An isoleucine on a helix of the target, a chordate Prospero domain-containing protein, lies in the middle of the binding site, with arginines and lysines around it.

Target sequence: GLTAQHLKKSKLMFFFTRYPCVTTLKSYFSDVQFSRSTTSQLIKWFSNFREFYYMQIERFAREAVCDGVEETTDLVVDRDSELFHVLNIHYNKSNDFQIPQRFLEVTTTALREFFGIVRCNNDLETGWKKIIYKVI

The starting design is a 78-residue minibinder: NPSEYVDFENLTFDDFADNVKEYFGEKKFEKYKDELKKYYEKNEDSFRALANSGLSNDEALLEMLLRVDDFLFILKFQ

Predicted structure:
């Protein structure tokens, strides 16, 4: 069965790869037999990881609009940013791994795109989140 | 109830749909039924190829469902 240690590893895999394939999961979970119950748990875990990630980015974008941020280029996600700390605590709780610069760059881009859409009240248009997901 | 074993080599939309309902809920399946049917038709050969991937049946099912989860996530932002 899946353990708390498997959950910890899964969060890190999401942080680095976003969409692990089963071959990758097998290489990290050699002690796990993939059954129907395990399949259900893994799907729920990765779905929740995705929801949390984009929920936080949207939240911070809306806060930036409310705070009166005027320049999109002022929105930077670096290792001192509150958004990074929230994400790092969630996916890298033990802080055992330094998160790649690529992740910070992708998250900065996503934050800026959400900010632009929310500021212009375009967040109700269909398909706009697909554009953001293509960048990341 | 979906079968405990999925015959990927001869996979059908009904088999696909049964598993999507089981793992994601009947309500979500019905909401996106048309999109899921088009998605299945586009990806049918890829899913059937899982029969020869070297994955066990449960592993192949997990792979298919992870791909469906990704697709469903994108759909809710339409």

That isoleucine is target I43. Binder helix 3 runs across it, reaching from target K26 past R50 to K130, while binder helix 1 rests against target T39, S40 and I43. Every structure and every verdict on binding here comes from computation, with nothing measured. Each mutant is built on and compared with the current lead, initially the starting design.

L66D with F77W is predicted to be damaging. On binder helix 3, position 66 trades its contact with target I43 for a salt bridge to R50. W77 reaches target Y54 and F114 but drops a backbone hydrogen bond to G127. The new contacts may not repay the cost of putting a charge beside a nonpolar patch.

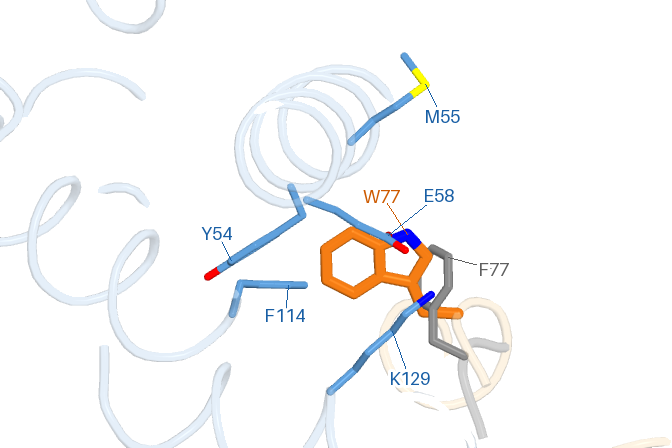
F77W near target Y54, F114 and K129, with the old side chain gray, the new one orange and target residues blue. Only one of the repeated predictions is pictured each time, with dashes for its possible hydrogen bonds; the text goes by what most predictions agree on, which may be fewer bonds.

With Y23L and L62D, the modelled interaction gets much weaker. In the current lead, Y23 on helix 1 lies against target T39 and S40, and L62 nestles among target V22, F34, T39, L42 and I43. The mutant cannot be placed reliably, plausibly because aspartate is costly to bury in that hydrophobic pocket.

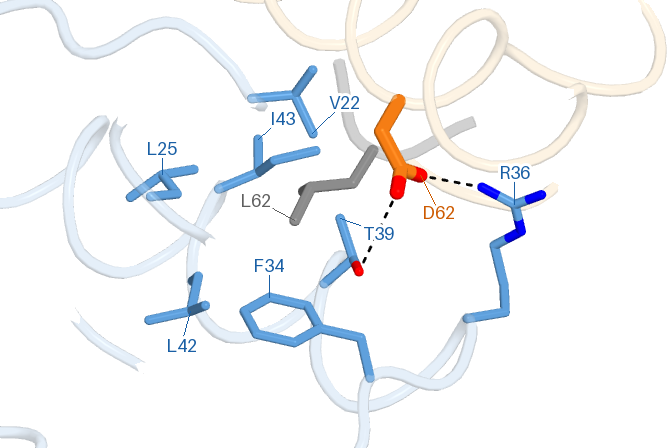
L62D among target V22, F34, T39, L42 and I43.

F24L plus E59D underperforms in silico. Binder position 24, on helix 1, loses its hold on target I43. On helix 3, the shorter D59 keeps the salt bridge to target K26 but no longer reaches F34. Either loss of packing could be responsible.

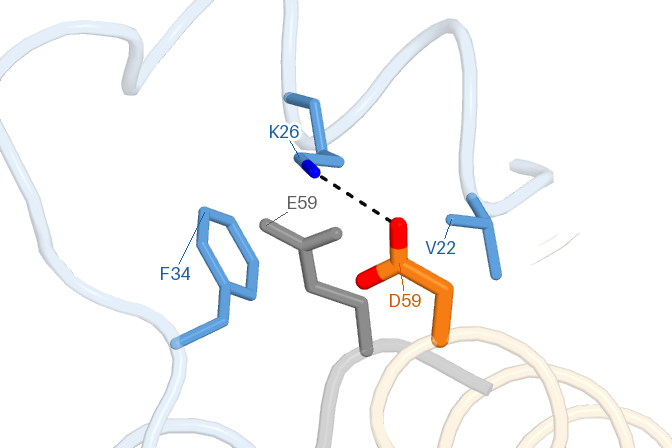
E59D beside target V22, K26 and F34.

Pairing E59D with F73Q is predicted to be severely damaging, and no dependable bound structure emerges. The binder's F73 ring ordinarily lies against target R50, E51, Y54 and Y133. A flexible, polar glutamine probably covers that surface poorly, though D59 may share the blame.

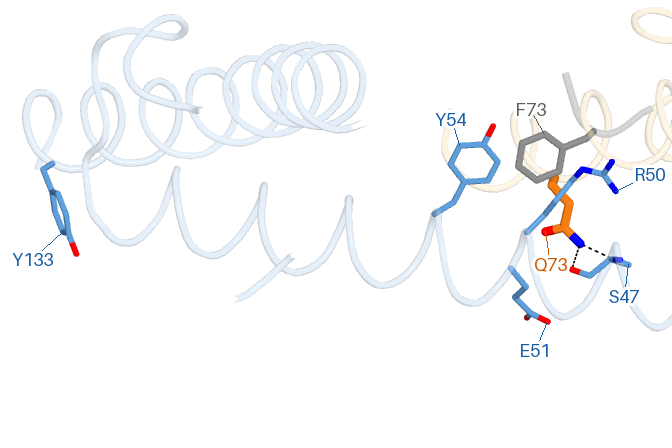
F73Q with target R50, E51, Y54 and Y133.

E4Q and Y23H are predicted to be tolerated, with no real change, and are not kept. In the binder's N-terminal loop, Q4 exchanges a salt bridge to target R36 for packing and a backbone hydrogen bond. H23 leaves target T39 but hydrogen-bonds to S40. These trades may roughly cancel.

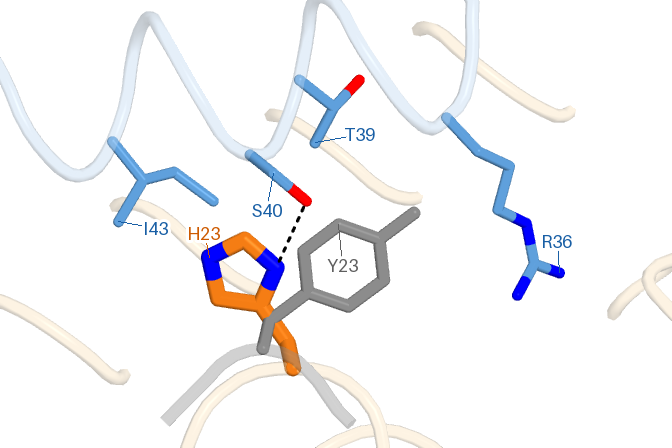
Y23H next to target R36, T39, S40 and I43.

The modelled interaction weakens with L66V and Q78S. Binder L66 sits against target I43 in the current lead, whereas the terminal Q78 only grazes target T126, G127 and K130. The mutant's placement is uncertain, but valine's shorter reach and lower helix propensity make it the likelier cause.

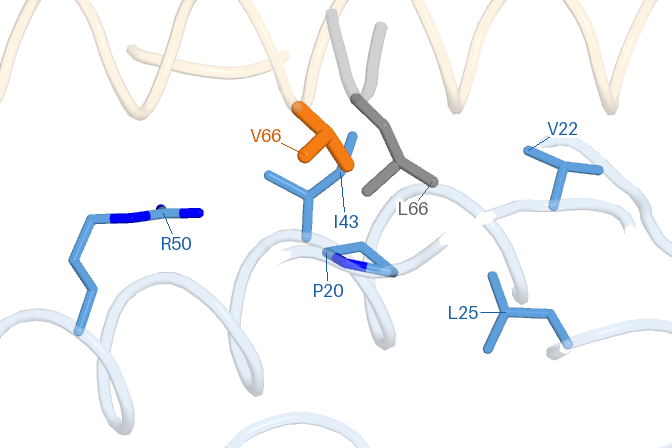
L66V near target P20, V22, L25, I43 and R50.

Y23F with F77M outperforms the starting design in silico. Without its hydroxyl, the ring at binder position 23 keeps target T39 and S40 and adds R36 and I43, suggesting a closer nonpolar fit. M77 settles against target Y54 and F114 in place of G127 and K129, and binder N19 gains a hydrogen bond to target R36. Neither replacement can take sole credit, and both pass into the current lead.

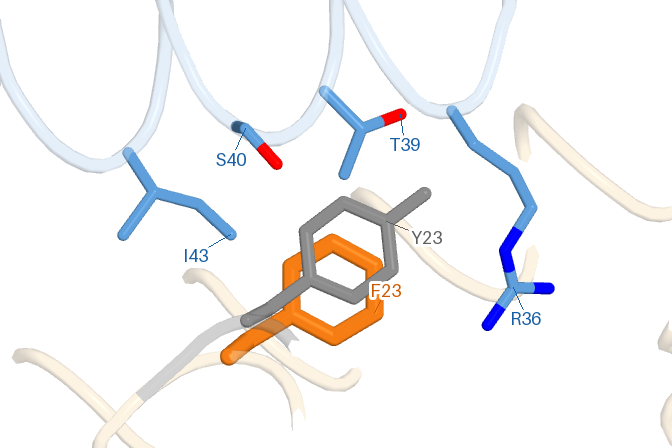
Y23F against target R36, T39, S40 and I43.

E4T and R67F together are predicted to be damaging. Binder T4 cannot keep the salt bridge to target R36 and only brushes it. On helix 3, F67 gives up the arginine's contact with target Y19. Each replacement removes an interaction without an evident substitute.

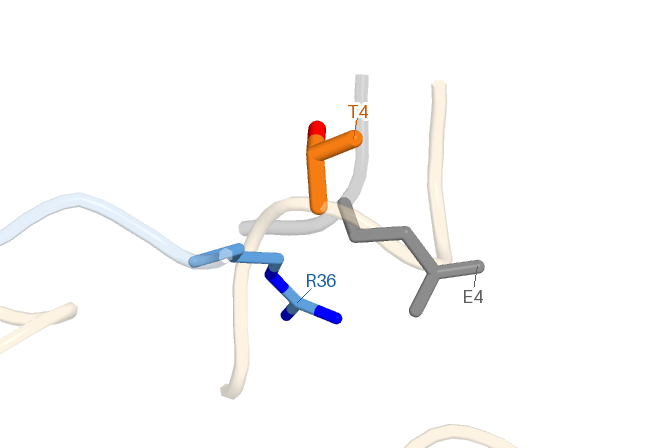
E4T beside target R36.

The L66K, K76R mutant underperforms in silico. Binder R76 turns a glancing contact with target E51 into a salt bridge, but K66 loses the leucine's packing against target I43 and F46, and binder F23 also slips off I43. A charge of either sign seems poorly suited to position 66.

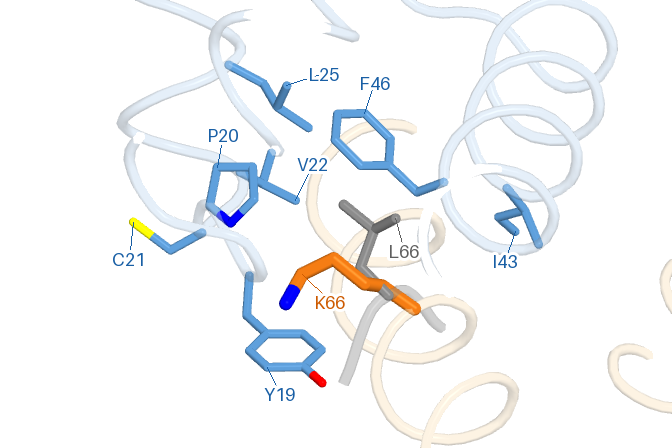
L66K near target Y19, P20, C21, I43 and F46.

Combining E4L with E59D makes the modelled interaction much weaker. Binder L4 still touches target R36 but cannot pair with its charge, and D59 again falls short of target F34. Binder N19 loses its hydrogen bond to target R36, and binder F23 its contact with I43, so several small losses may be adding up.

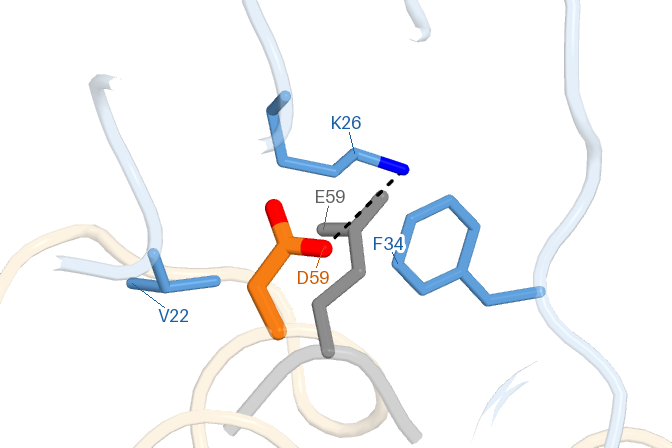
E59D with target V22, K26 and F34.

E59R with F71K is predicted to be advantageous. Binder R59 gives up the salt bridge to target K26 and instead hydrogen-bonds to the backbone of target L25, Y28 and F29, while still lying against K26 and F34. Arginine's long reach and hydrogen-bond donors suit the carbonyls exposed where a helix ends. The binder's loop residue L55 also gains contact with target L25 and K26. Position 71 makes no lasting target contact before or after, so R59 is the likelier contributor. This mutant becomes the current lead.

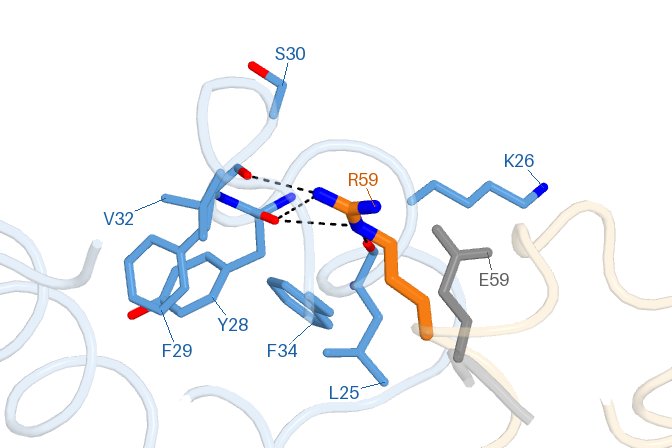
E59R among target L25, K26, Y28, F29 and F34.

S53M plus L65Y underperforms badly in silico. In the binder loop before helix 3, M53 touches target V22 but loses a backbone hydrogen bond to K26. Y65 stays on target I43, yet binder F24 loses that residue, and binder E22 and F23 stop packing against target R36. The bulkier tyrosine may be crowding helix 1 aside.

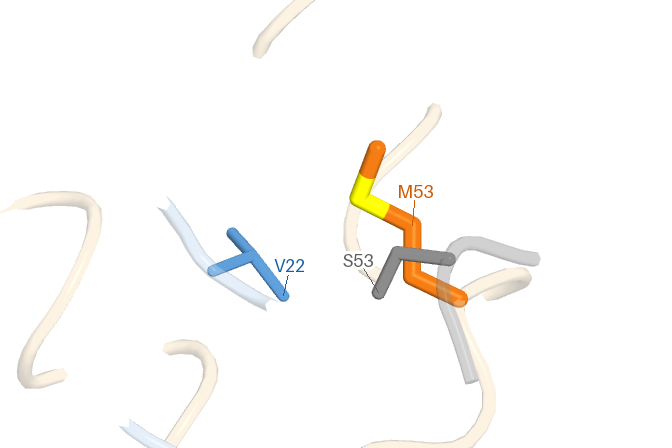
S53M next to target V22.

For L66F with D70N, the prediction is severe damage, with no trustworthy bound arrangement. In the current lead, L66 fits against target P20, I43 and F46, while D70 forms a salt bridge to target R50 and a hydrogen bond to Y133. The ring may be too large for the leucine's space, although the two effects cannot be separated.

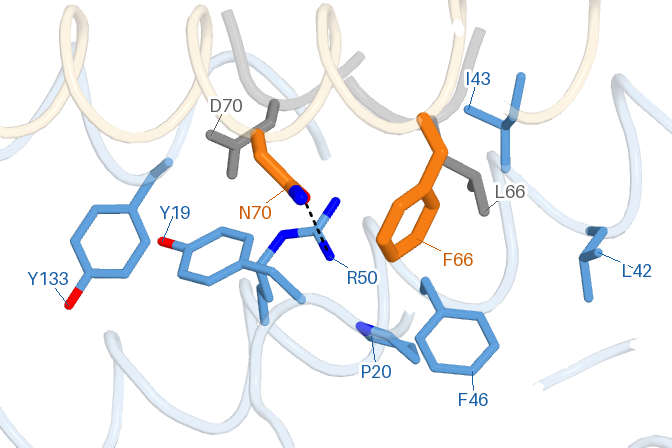
L66F and D70N with target P20, I43, F46, R50 and Y133.

R59E and D69Y leave the modelled interaction far weaker and the binder's position unresolved. Glutamate cannot donate the hydrogen bonds that R59 makes to the target backbone, and tyrosine cannot keep D69's salt bridge to target R50. Earlier designs dock well with E59, which points to Y69, placed beside target I43, as part of the problem.

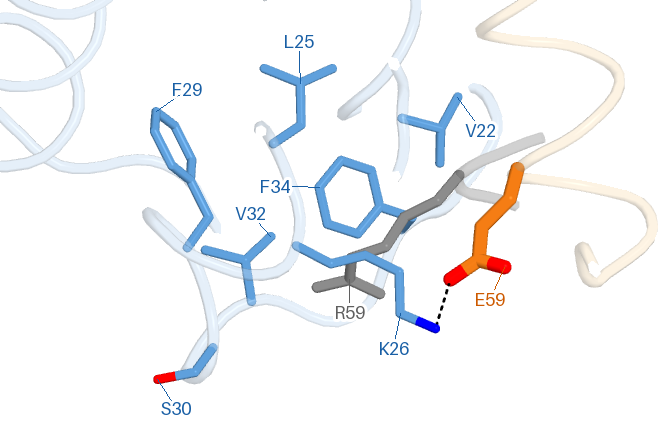
R59E near target L25, K26, F29 and F34.

The mutant carrying F23L and L55A falls far behind in silico. Both side chains shrink: L23 no longer reaches target R36, and A55 keeps target V22 but loses L25 and K26. Binder R59 also loses its hydrogen bonds to target L25 and Y28, so L55 may help hold that region in place.

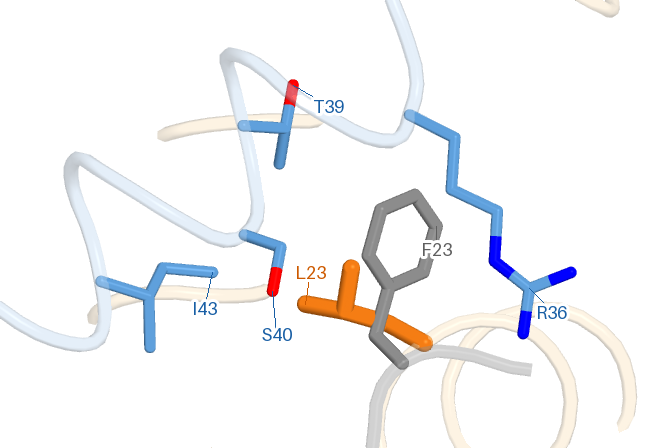
F23L against target R36, T39, S40 and I43.

E63V with L65V is predicted to be strongly damaging. Binder positions 63 and 65 still touch target L25 and I43 respectively, and new contacts appear elsewhere, so the contacts do not explain the result. Two beta-branched residues might strain helix 3.

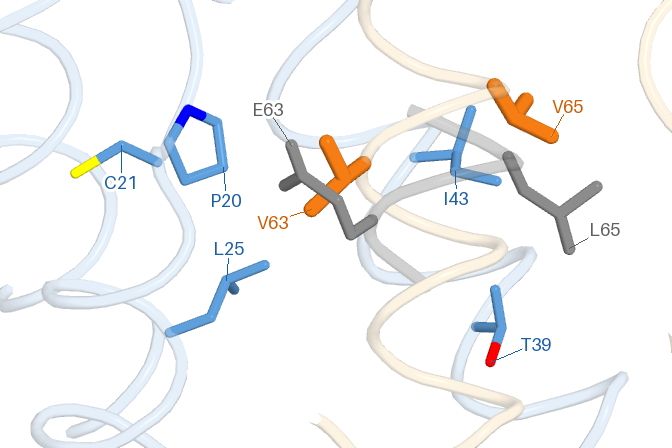
E63V and L65V near target C21, L25, T39 and I43.

With L55M and I74L, the modelled interaction weakens sharply. Binder M55 keeps the leucine's partners, target V22, L25 and K26. On helix 3, however, L74 comes away from target K130 and Y133, and binder D70 loses Y133 too. The visible damage is mainly around position 74, though methionine may contribute.

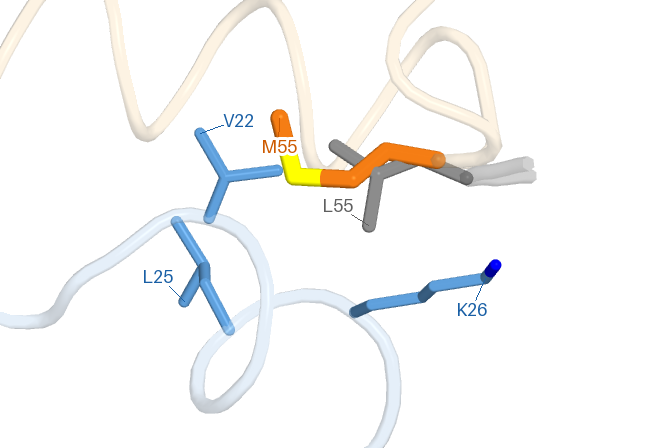
L55M beside target V22, L25 and K26.

L55M paired with D70N underperforms in silico. M55 again keeps the same partners, while N70 swaps the salt bridge to target R50 for a hydrogen bond and loses Y133. Binder I74 and M77 also lose contact with target K130, Y133 and K129, suggesting a looser end to helix 3.

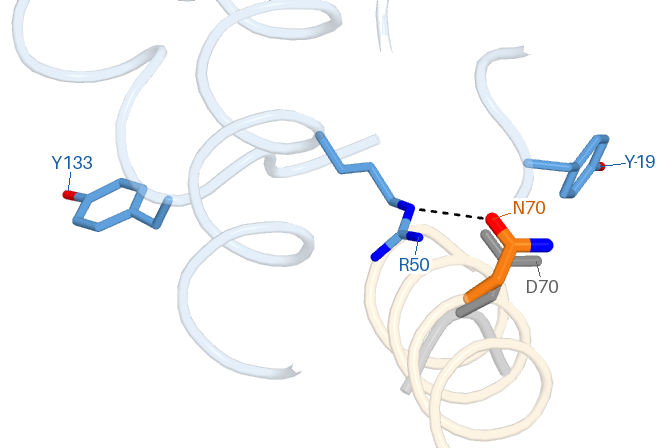
D70N with target Y19, R50 and Y133.

D14E with D70G leaves the modelled interaction about the same, and the current lead stays. Binder position 14, on helix 1, has no regular target partner in either form. G70 only skims target R50, giving up both that salt bridge and the hydrogen bond to Y133. Those bonds therefore appear dispensable, and their loss alone is unlikely to explain the D70N mutants.

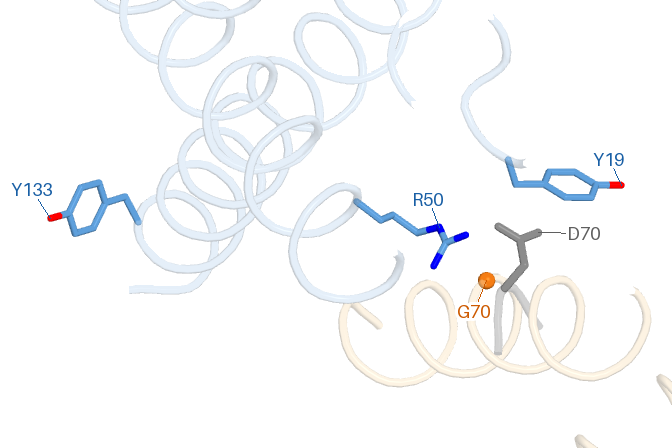
D70G with target Y19, R50 and Y133.

The best design overall carries Y23F, E59R, F71K and F77M: NPSEYVDFENLTFDDFADNVKEFFGEKKFEKYKDELKKYYEKNEDSFRALANSGLSNDRALLEMLLRVDDKLFILKMQ

It far outperforms the starting design in silico, and its interface is predicted with confidence.

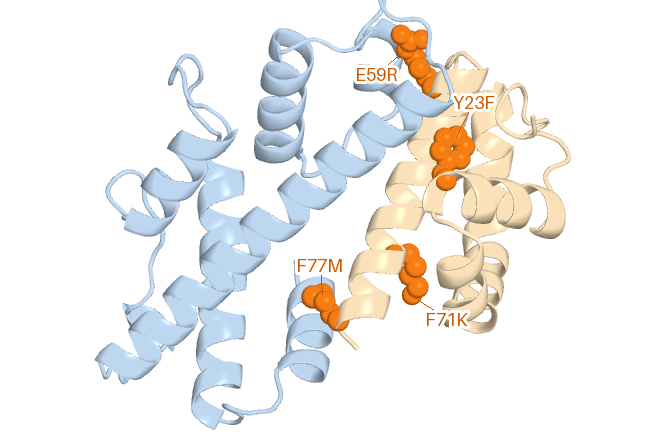
The whole final complex, with the target pale blue, the binder pale orange and side chains that differ from the start as orange spheres.

The predictions favor a closely fitted hydrophobic center. Binder F23, F24, L65 and L66 surround target I43, and binder L62 lies against target F34 and L42. Leucine is preferred at position 66, where mutants with smaller, larger or charged residues all fare worse, and every mutant that holds its ground keeps a ring at 23. At one edge, the models favor a long hydrogen-bond donor, R59, for the backbone of target L25, Y28 and F29, with binder L55 alongside. At the other, they favor an acidic D69 for target R50, an aromatic F73 against target Y54, and I74 against target K130 and Y133. Binder M77 ends up on target K129, and position 70 can do without its side chain.

Since replacements come in pairs, these individual preferences are inferences. The predictions argue against a charge at binder position 62 or 66, aspartate at 59, trimming the side chains at 23, 24 or 55 to smaller aliphatic ones, and adding valines to the middle of helix 3. They also disfavor gaining a salt bridge at the expense of packing around target I43.